# Reviewing a nanobody designed against acyl carrier protein

The nanobody covered a largely helical face of a bacterial acyl carrier protein, where a strip of leucine and valine side chains ran alongside polar residues and gave way to a charged loop. All structures and outcomes described here are computed predictions, and none comes from an assay.

Target sequence: MDHEALTQLVAETFGIAPDRVRDELAYESIPEWDSLNHVNLMLALEQRTGRSIDEDTMVELTTVAAIREFVAR

Starting nanobody: QVQLQESGGGLVQPGGSLRLSCAASGSGFSMGSVGWYRQAPGKQREPVAISVSEDILVYAEPVKGRFTISRDNAQNKVYLQMNSLKPEDTAVYYCWLKPRGTIDRSWGQGTQVTVSS

The two are predicted to dock like this:
Amino acid sequence: MDHEALTQLVAETFGIAPDRVRDELAYESIPEWDSLNHVNLMLALEQRTGRSIDEDTMVELTTVAAIREFVAR
Amino acid sequence: QVQLQESGGGLVQPGGSLRLSCAASGSGFSMGSVGWYRQAPGKQREPVAISVSEDILVYAEPVKGRFTISRDNAQNKVYLQMNSLKPEDTAVYYCWLKPRGTIDRSWGQGTQVTVSS
């Protein structure tokens, strides 16, 4: 999953403009990244990557930077 | 393969209540995560409520305190109790289920909820 694809996924999930999706963007740093949309993003990420994301991992993937590192592994 | 069938939609007055049900059928699965999305006319589909597990429930801000997601794992059913309904809750409501140990979600065909005086 490349950088642009992740940007679009986050933007679509939160309903925000793609230029707001920066590495420092974080869980609850904007109203759109709340607990519901966090779970929704994790579910979409599982489907796009084919990789399982358990509850412990969900609580660690709280920035765009962390998610980018996760999908790069 | 899991198939989902929603029921319980209809026409209701503002301030009223509805209980949506979603029956999952198939063999060799157990329920993992379940949820509800809705799509109003001319709008994008939006998440309403997600039960990540039996103990972890999350809700969209506009429905907090009014809607309750629940499940019956023994009967493979998912519910959405909707109280204090408003005209802006008018939408087609879709249930989904991600079986334990899987990645892909199964979706229902939707049930119409109309809140109008």
């Amino acid at each position: 999953m490349d950088h642009e694809a992740l940007t679009q996924l986050v933007a679509e999930t939160f309903g925000i403009a793609p230029d707001r999706v920066r590495d420092e963007l974080a869980y609850e740093s904007i109203p759109e990244w709340d607990s519901l949309n966090h779970v929704n993003l994790m579910l979409a990420l599982e489907q796009r990557t084919g990789r399982s994301i358990d509850e412990d991992t969900m609580v660690e993937l709280t920035t765009v930077a962390a998610i980018r590192e996760f999908v790069a592994r | 393969q899991v198939q989902l069938q929603e029921s319980g939609g209809g026409l209701v007055q503002p301030g009223g209540s509805l209980r949506l049900s979603c029956a999952a059928s198939g063999s060799g699965f157990s329920m993992g995560s379940v949820g509800w999305y809705r799509q109003a006319p001319g709008k994008q589909r939006e998440p309403v409520a997600i039960s990540v597990s039996e103990d972890i429930l999350v809700y969209a801000e506009p429905v907090k305190g009014r809607f309750t997601i629940s499940r019956d794992n023994a009967q493979n059913k998912v519910y959405l109790q909707m109280n204090s309904l408003k005209p802006e809750d008018t939408a087609v409501y879709y249930c989904w289920l991600k079986p334990r140990g899987t990645i892909d979600r199964s979706w229902g065909q939707g049930t119409q909820v109309t809140v109008s005086s």

Residues are numbered sequentially along each chain, without an antibody numbering scheme. In the starting design, the binder's Pro47, Ile50, Val52, Val58 and Trp96 together covered the target's hydrophobic strip of Leu36, Val39 and Leu43. Binder Tyr37 hydrogen-bonded to target Asn40, and binder Lys98 formed a salt bridge with target Glu46. Each variant was made from, and compared with, the best design so far, called the template.

## Variant 1: K98R

For predicted binding, K98R was detrimental. Lys98, in the binder's CDR3, had rested against target Leu43 while pairing with Glu46. Arginine preserved the positive charge, but the variant could not be placed reliably on the target, so the cause of the loss remained unclear.

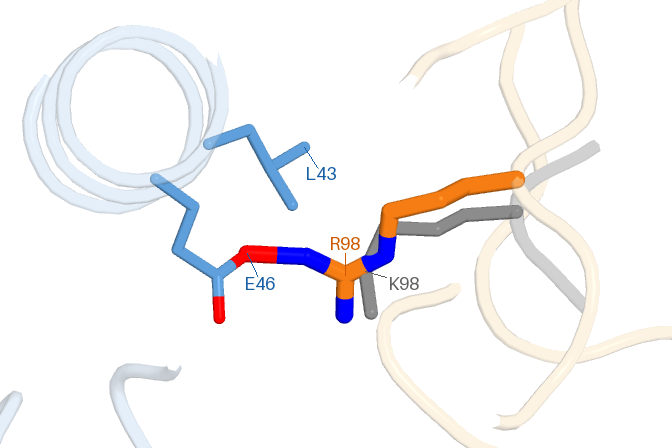
K98R near target Leu43 and Glu46, with the old side chain in gray, the new one in orange and target residues in blue. Each close-up shows one of several predicted models, with close polar atoms joined by dashes; some don't hold up in repeat predictions, and the text doesn't count them.

## Variant 2: V58A

Compared with the template, V58A produced looser predicted binding. Val58, in the binder's CDR2, had touched target Ser35, Leu36 and Val39. No dependable model of the new complex emerged, although the smaller alanine may have removed hydrophobic contact that this template relied on.

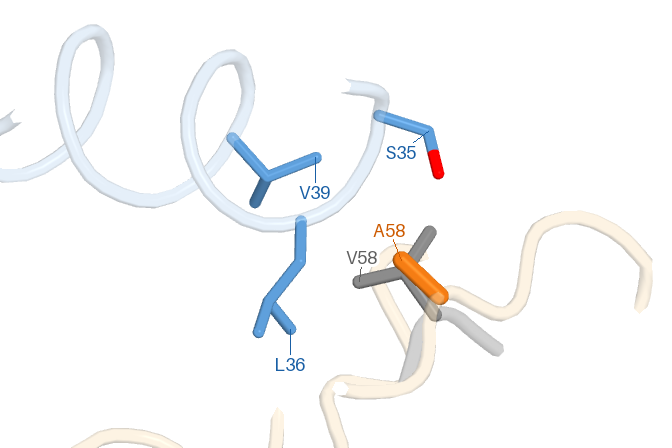
V58A beside target Ser35, Leu36 and Val39.

## Variant 3: S30G+K98R

With S30G+K98R, the complex was predicted to be less stable. Binder Ser30, in CDR1, had made no consistent target contact, whereas Lys98 had engaged target Leu43 and Glu46. The binding mode was again uncertain, and adding glycine did not rescue K98R.

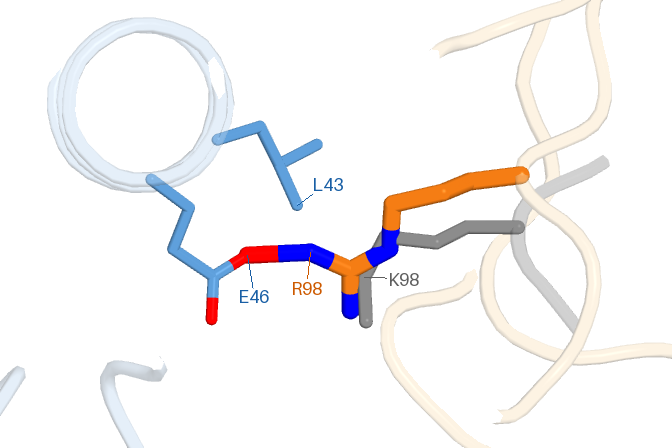
The K98R mutation with target Leu43 and Glu46.

## Variant 4: V58L+R105Q

Under V58L+R105Q, the modelled interaction was favored, and this variant became the template. Binder Leu58 met target Ser35, Leu36 and Val39, as valine had. In CDR3, Arg105 had only grazed target Asn40 and Leu43, whereas Gln105 hydrogen-bonded to the backbone of target Leu43 and lay against Gln47. The binder's framework residues Tyr37 and Pro47 also settled against target Asn40. The larger hydrophobic side chain, the well-placed amide or both could have supplied the gain.

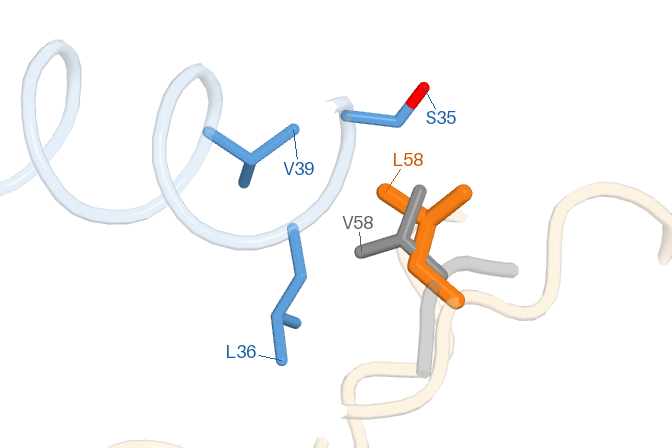
V58L beside target Ser35, Leu36 and Val39.

## Variant 5: L58G+Q105M

When the binder took on L58G+Q105M, its predicted affinity fell sharply. Glycine removed the side chain that had covered target Ser35, Leu36 and Val39, and methionine lacked the amide that had bonded to the backbone of target Leu43. Either loss could have mattered, but there was no trustworthy structure to inspect.

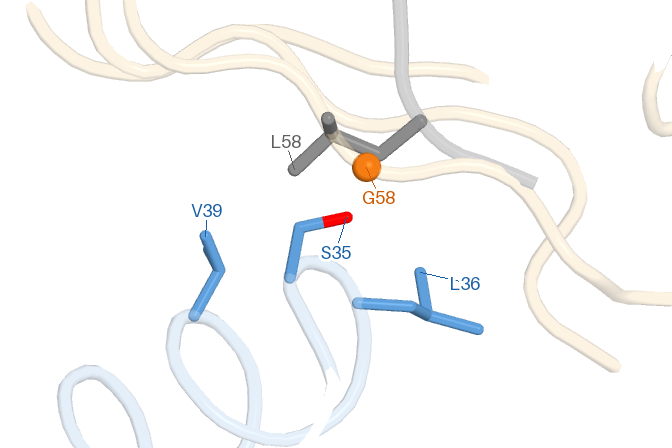
The L58G mutation with target Ser35, Leu36 and Val39.

## Variant 6: I50A+L58A

As far as computed binding went, I50A+L58A was strongly detrimental. Binder Ile50 and Leu58, both in CDR2, had shared the job of covering target Leu36 and Val39. The variant found no convincing position on the target, plausibly because shortening both side chains left too little to bury that patch.

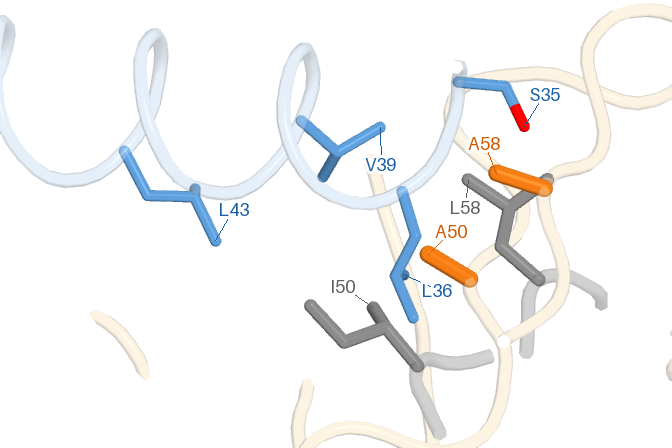
I50A+L58A near target Ser35, Leu36, Val39 and Leu43.

## Variant 7: Y59R+I103T

Relative to the template, Y59R+I103T gave much looser predicted binding. Binder position 59, in CDR2, only brushed target Leu36 as either tyrosine or arginine. In CDR3, Thr103 kept isoleucine's contacts with target Gly50 and Ser52 and added Arg51, while binder Val52 reached target Glu55. These contacts did not explain so large a loss.

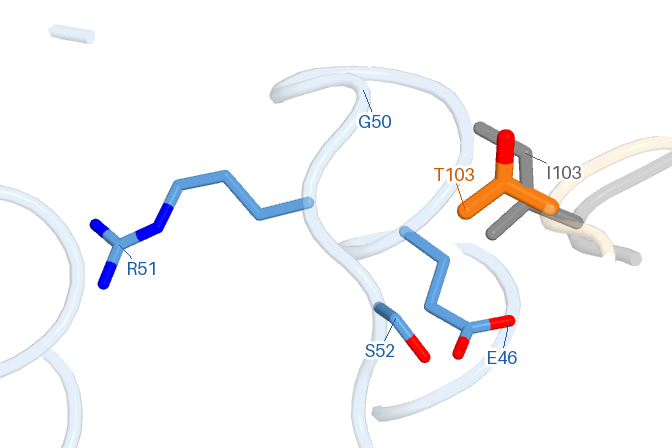
The I103T mutation with target Glu46, Gly50, Arg51 and Ser52.

## Variant 8: V52L+I103H

Once the binder acquired V52L+I103H, the modelled complex was less stable. In CDR2, Leu52 touched target Val39 just as valine had. Binder His103 stayed against target Ser52 but lost Gly50. A flat, polar ring may have suited this loop less well than isoleucine, although neither mutation was tested alone.

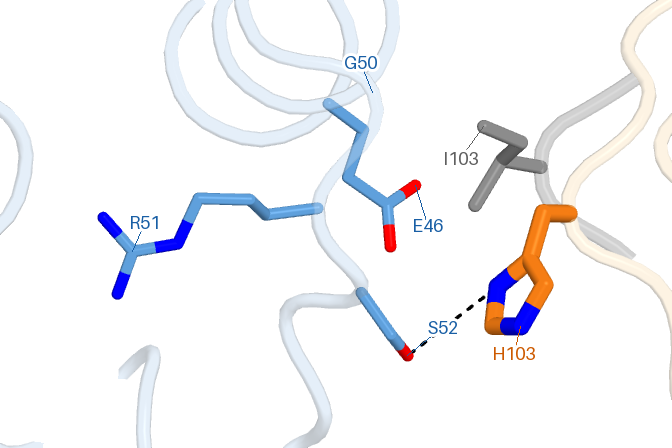
The I103H mutation with target Glu46, Gly50, Arg51 and Ser52.

## Variant 9: K98R

With K98R made on the V58L+R105Q template, the predicted interaction was favored, and the mutation was carried forward. Binder Arg98 retained lysine's contact with target Leu43 and its salt bridge to Glu46, and binder Ile103 gained contact with that glutamate. The same mutation had hurt the starting design, so the broader charged group of arginine apparently helped only in the setting created by the mutations at 58 and 105.

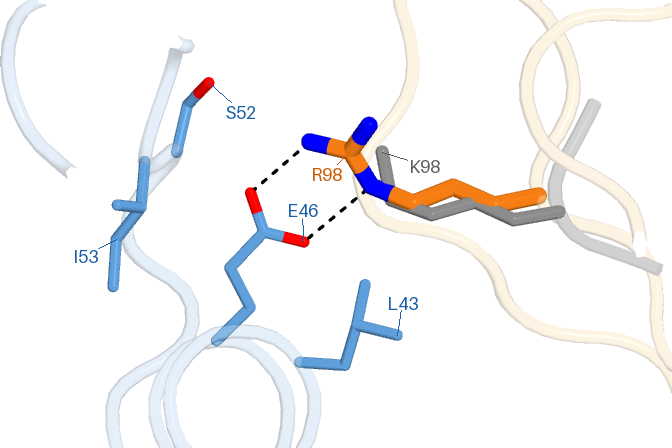
K98R among target Leu43, Glu46, Ser52 and Ile53.

## Variant 10: M31Y+R98K

Modified by M31Y+R98K, the binder lost a great deal of predicted affinity. Its CDR1 position 31 made no lasting target contact before or after. Lys98 still engaged target Leu43 and Glu46, but binder Ile50 lost touch with target Val39. Undoing the preceding gain probably contributed, and an indirect effect of the tyrosine could not be excluded.

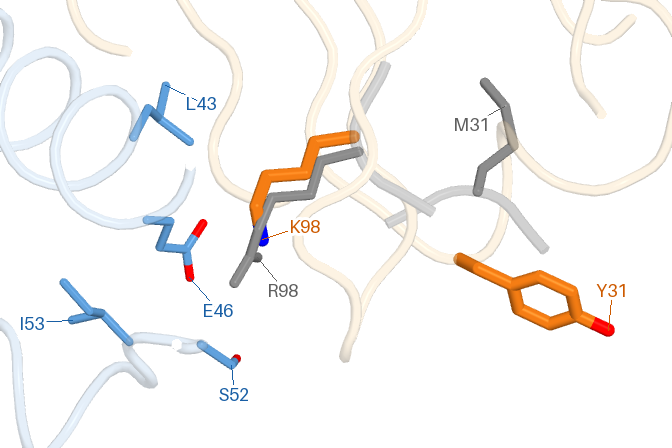
M31Y+R98K shown with target Leu43, Glu46, Ser52 and Ile53.

## Variant 11: I50P+L58Y

For modelled binding, I50P+L58Y was highly detrimental. Both original binder residues had lain against target Leu36 and Val39, and their replacements yielded no reliable complex. Proline may have distorted the strand leading into the CDR2 loop, while tyrosine may have been too bulky for leucine's place.

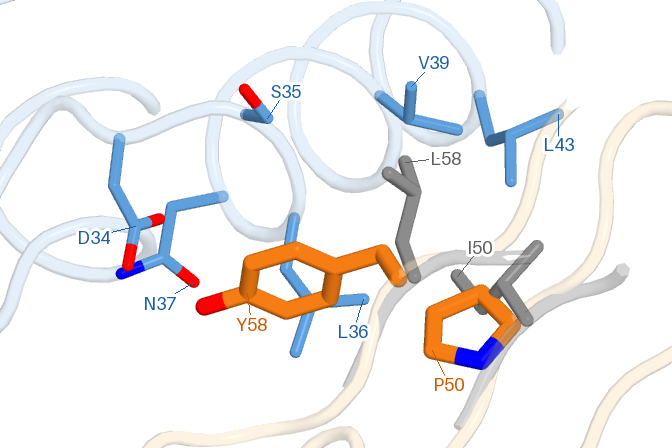
I50P+L58Y laid onto the earlier design's pose, near target Ser35, Leu36, Val39 and Leu43.

## Variant 12: I50V+R98N

Against the template, I50V+R98N produced far weaker predicted binding, with no well-defined binding mode. Valine shortened the binder side chain facing target Leu36 and Val39, and neutral asparagine could not replace arginine's salt bridge to target Glu46. Losing the charge was the larger chemical change, but the two effects were not separated.

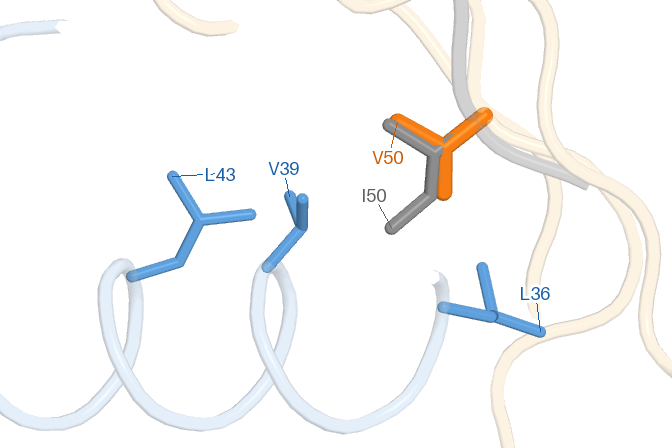
The I50V mutation laid onto the earlier design's pose, with target Leu36, Val39 and Leu43.

## Variant 13: L58A

With L58A, the complex was predicted to be about as stable as before, and the template kept Leu58. Binder Ala58 held on to target Ser35 and Leu36 but no longer reached Val39, and binder Tyr37 and Pro47 lost their contacts with target Asn40. In exchange, binder Ser53 hydrogen-bonded to target Glu55, binder Ile56 leaned on that glutamate, and binder Arg98 bonded to the backbone of target Ile53. These gains seemingly offset the losses, a trade that may have been unavailable when alanine was tried in the starting design.

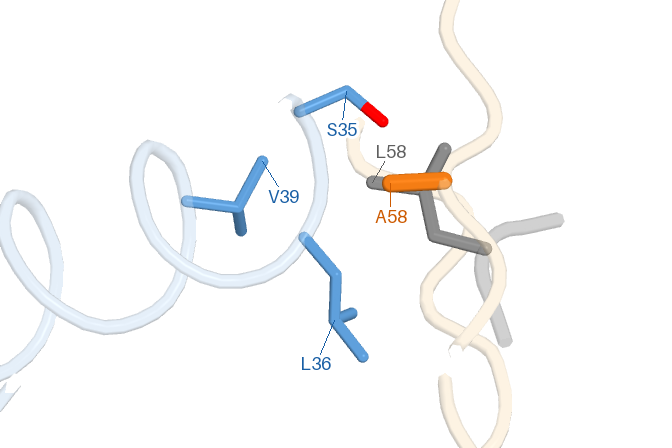
L58A beside target Ser35, Leu36 and Val39.

## Variant 14: I103D

Under I103D, the computed interaction was strongly disfavored. Binder Ile103 had rested on target Glu46, Gly50 and Ser52. The binder now shifted, and Asp103 lay against target Arg22 and Asp23, bonding to the latter's backbone but sitting close to the negative charges of target Asp23 and Glu24. Binder Tyr37 also lost its packing against target Asn40. Repulsion from target Glu46 plausibly drove the carboxylate away from the original site.

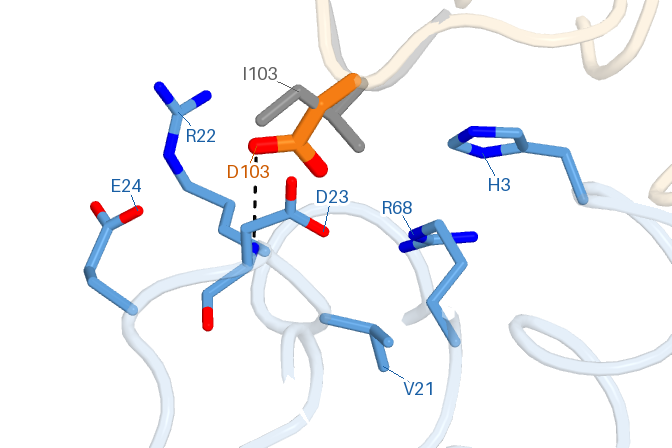
I103D with the old binder laid onto the new pose, near target Arg22, Asp23 and Glu24.

## Variant 15: Y59W+Q105T

After Y59W+Q105T, the binder's predicted affinity dropped steeply. Its Trp59, like tyrosine, only skimmed target Leu36. Binder Thr105 lost glutamine's hydrogen bond to the backbone of target Leu43 and scarcely reached Gln47. Threonine was probably too short for that role, although the tryptophan may have carried its own cost.

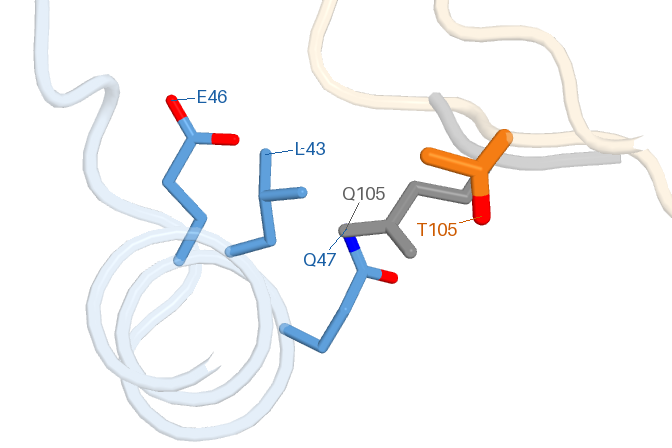
The Q105T mutation with target Leu43, Glu46 and Gln47.

## Variant 16: L58P+Q105V

In terms of expected binding, L58P+Q105V was severely detrimental, and the binder's placement was unresolved. Proline may have disrupted the CDR2 backbone facing target Ser35, Leu36 and Val39. Valine had no polar group to reproduce glutamine's bond to the backbone of target Leu43.

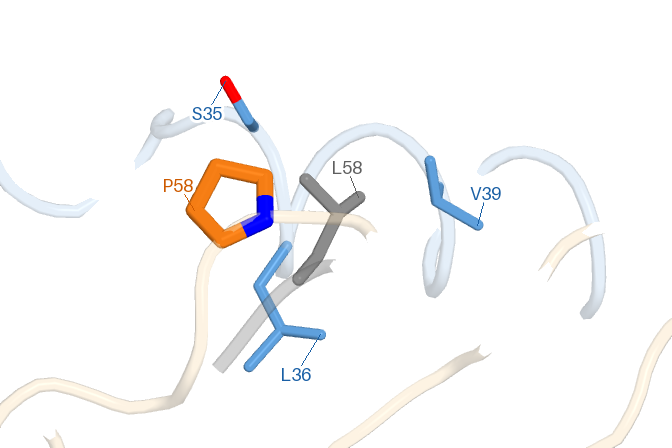
The L58P mutation laid onto the earlier design's pose, with target Ser35, Leu36 and Val39.

## Variant 17: S33F+L58A

Compared with the template, S33F+L58A produced much tighter predicted binding, and both mutations were kept. Binder Ser33, in CDR1, had made no consistent contact, whereas Phe33 lay against target Leu43, Asp54 and Met58. Binder Val52 gained target Glu55 and Met58, and binder Arg98 added packing against target Glu46. As with L58A alone, binder position 58 lost target Val39, and the framework let go of target Asn40.

Because L58A alone had been neutral on this template, the gain pointed to phenylalanine, whose ring probably buried hydrophobic surface between target Leu43 and Met58. Whether it needed Ala58 alongside it was not tested.

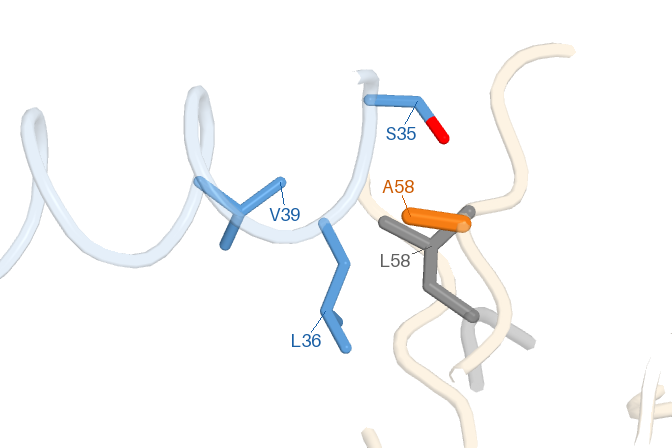
The L58A mutation with target Ser35, Leu36 and Val39.

## Variant 18: F33E+I50F

With F33E+I50F, the predicted complex was far less stable and had no dependable geometry. Glutamate put a negative charge where the binder's ring had met target Leu43, Met58 and the acidic Asp54, probably a poor match. Binder Phe50 may also have crowded target Leu36 and Val39, where isoleucine had fitted.

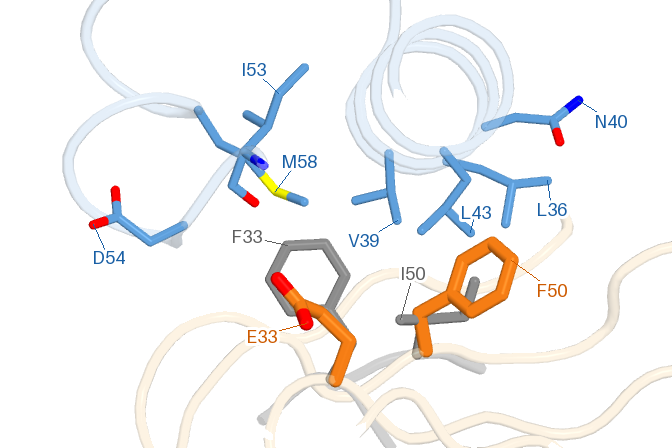
F33E+I50F near target Leu36, Val39, Leu43, Asp54 and Met58.

## The final design: S33F+V58A+K98R+R105Q

Variant 17 was the best design overall, with far stronger predicted binding than the starting nanobody.

Final sequence: QVQLQESGGGLVQPGGSLRLSCAASGSGFSMGFVGWYRQAPGKQREPVAISVSEDILAYAEPVKGRFTISRDNAQNKVYLQMNSLKPEDTAVYYCWLRPRGTIDQSWGQGTQVTVSS

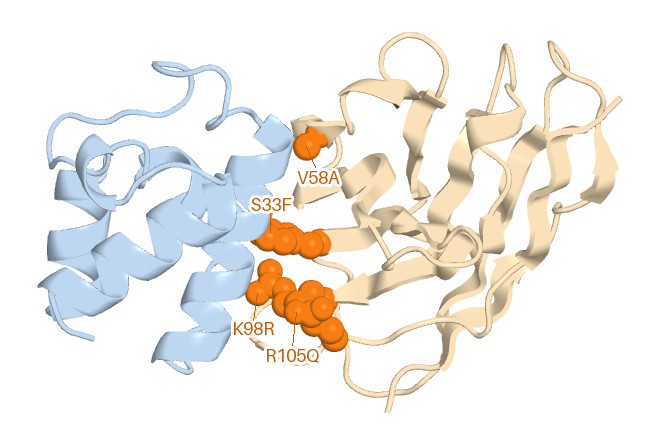
The whole final complex, with the target in pale blue, the binder in pale orange and the side chains that differ from the start as orange spheres.

## What this target wants from a binder

The predictions favored hydrophobic cover over target Leu36, Val39, Leu43 and Met58. The binder supplied it through aromatic Phe33 and Trp96 at Leu43, Phe33 and Val52 at Met58, Pro47 at Leu36, and aliphatic Ile50 across Leu36 and Val39. Binder position 58 accommodated leucine or, in the later designs, alanine.

Beside this patch, the predictions favored a positive residue at binder position 98, with arginine preferred once V58L+R105Q was in place. In the final design it formed salt bridges with target Glu46 and Asp54, and that aspartate also met binder Arg100 and the backbone of Gly101. Isoleucine remained the preferred residue at binder position 103, against target Glu46 and the loop from Gly50 to Ser52. Binder Gln105 offered a hydrogen bond in intermediate templates, although it was not among the final contacts.

The clearest thing to avoid was a negative charge at binder position 103. The predictions also disfavored variants that put proline at 50 or 58, shortened both together, removed the charge at 98, placed an acid at 33, or replaced Tyr59 or Gln105, although all of that evidence came from paired mutations. Both Arg98 and Ala58 fared differently on different templates, so a mutation rejected in one setting may merit another try after the interface has changed.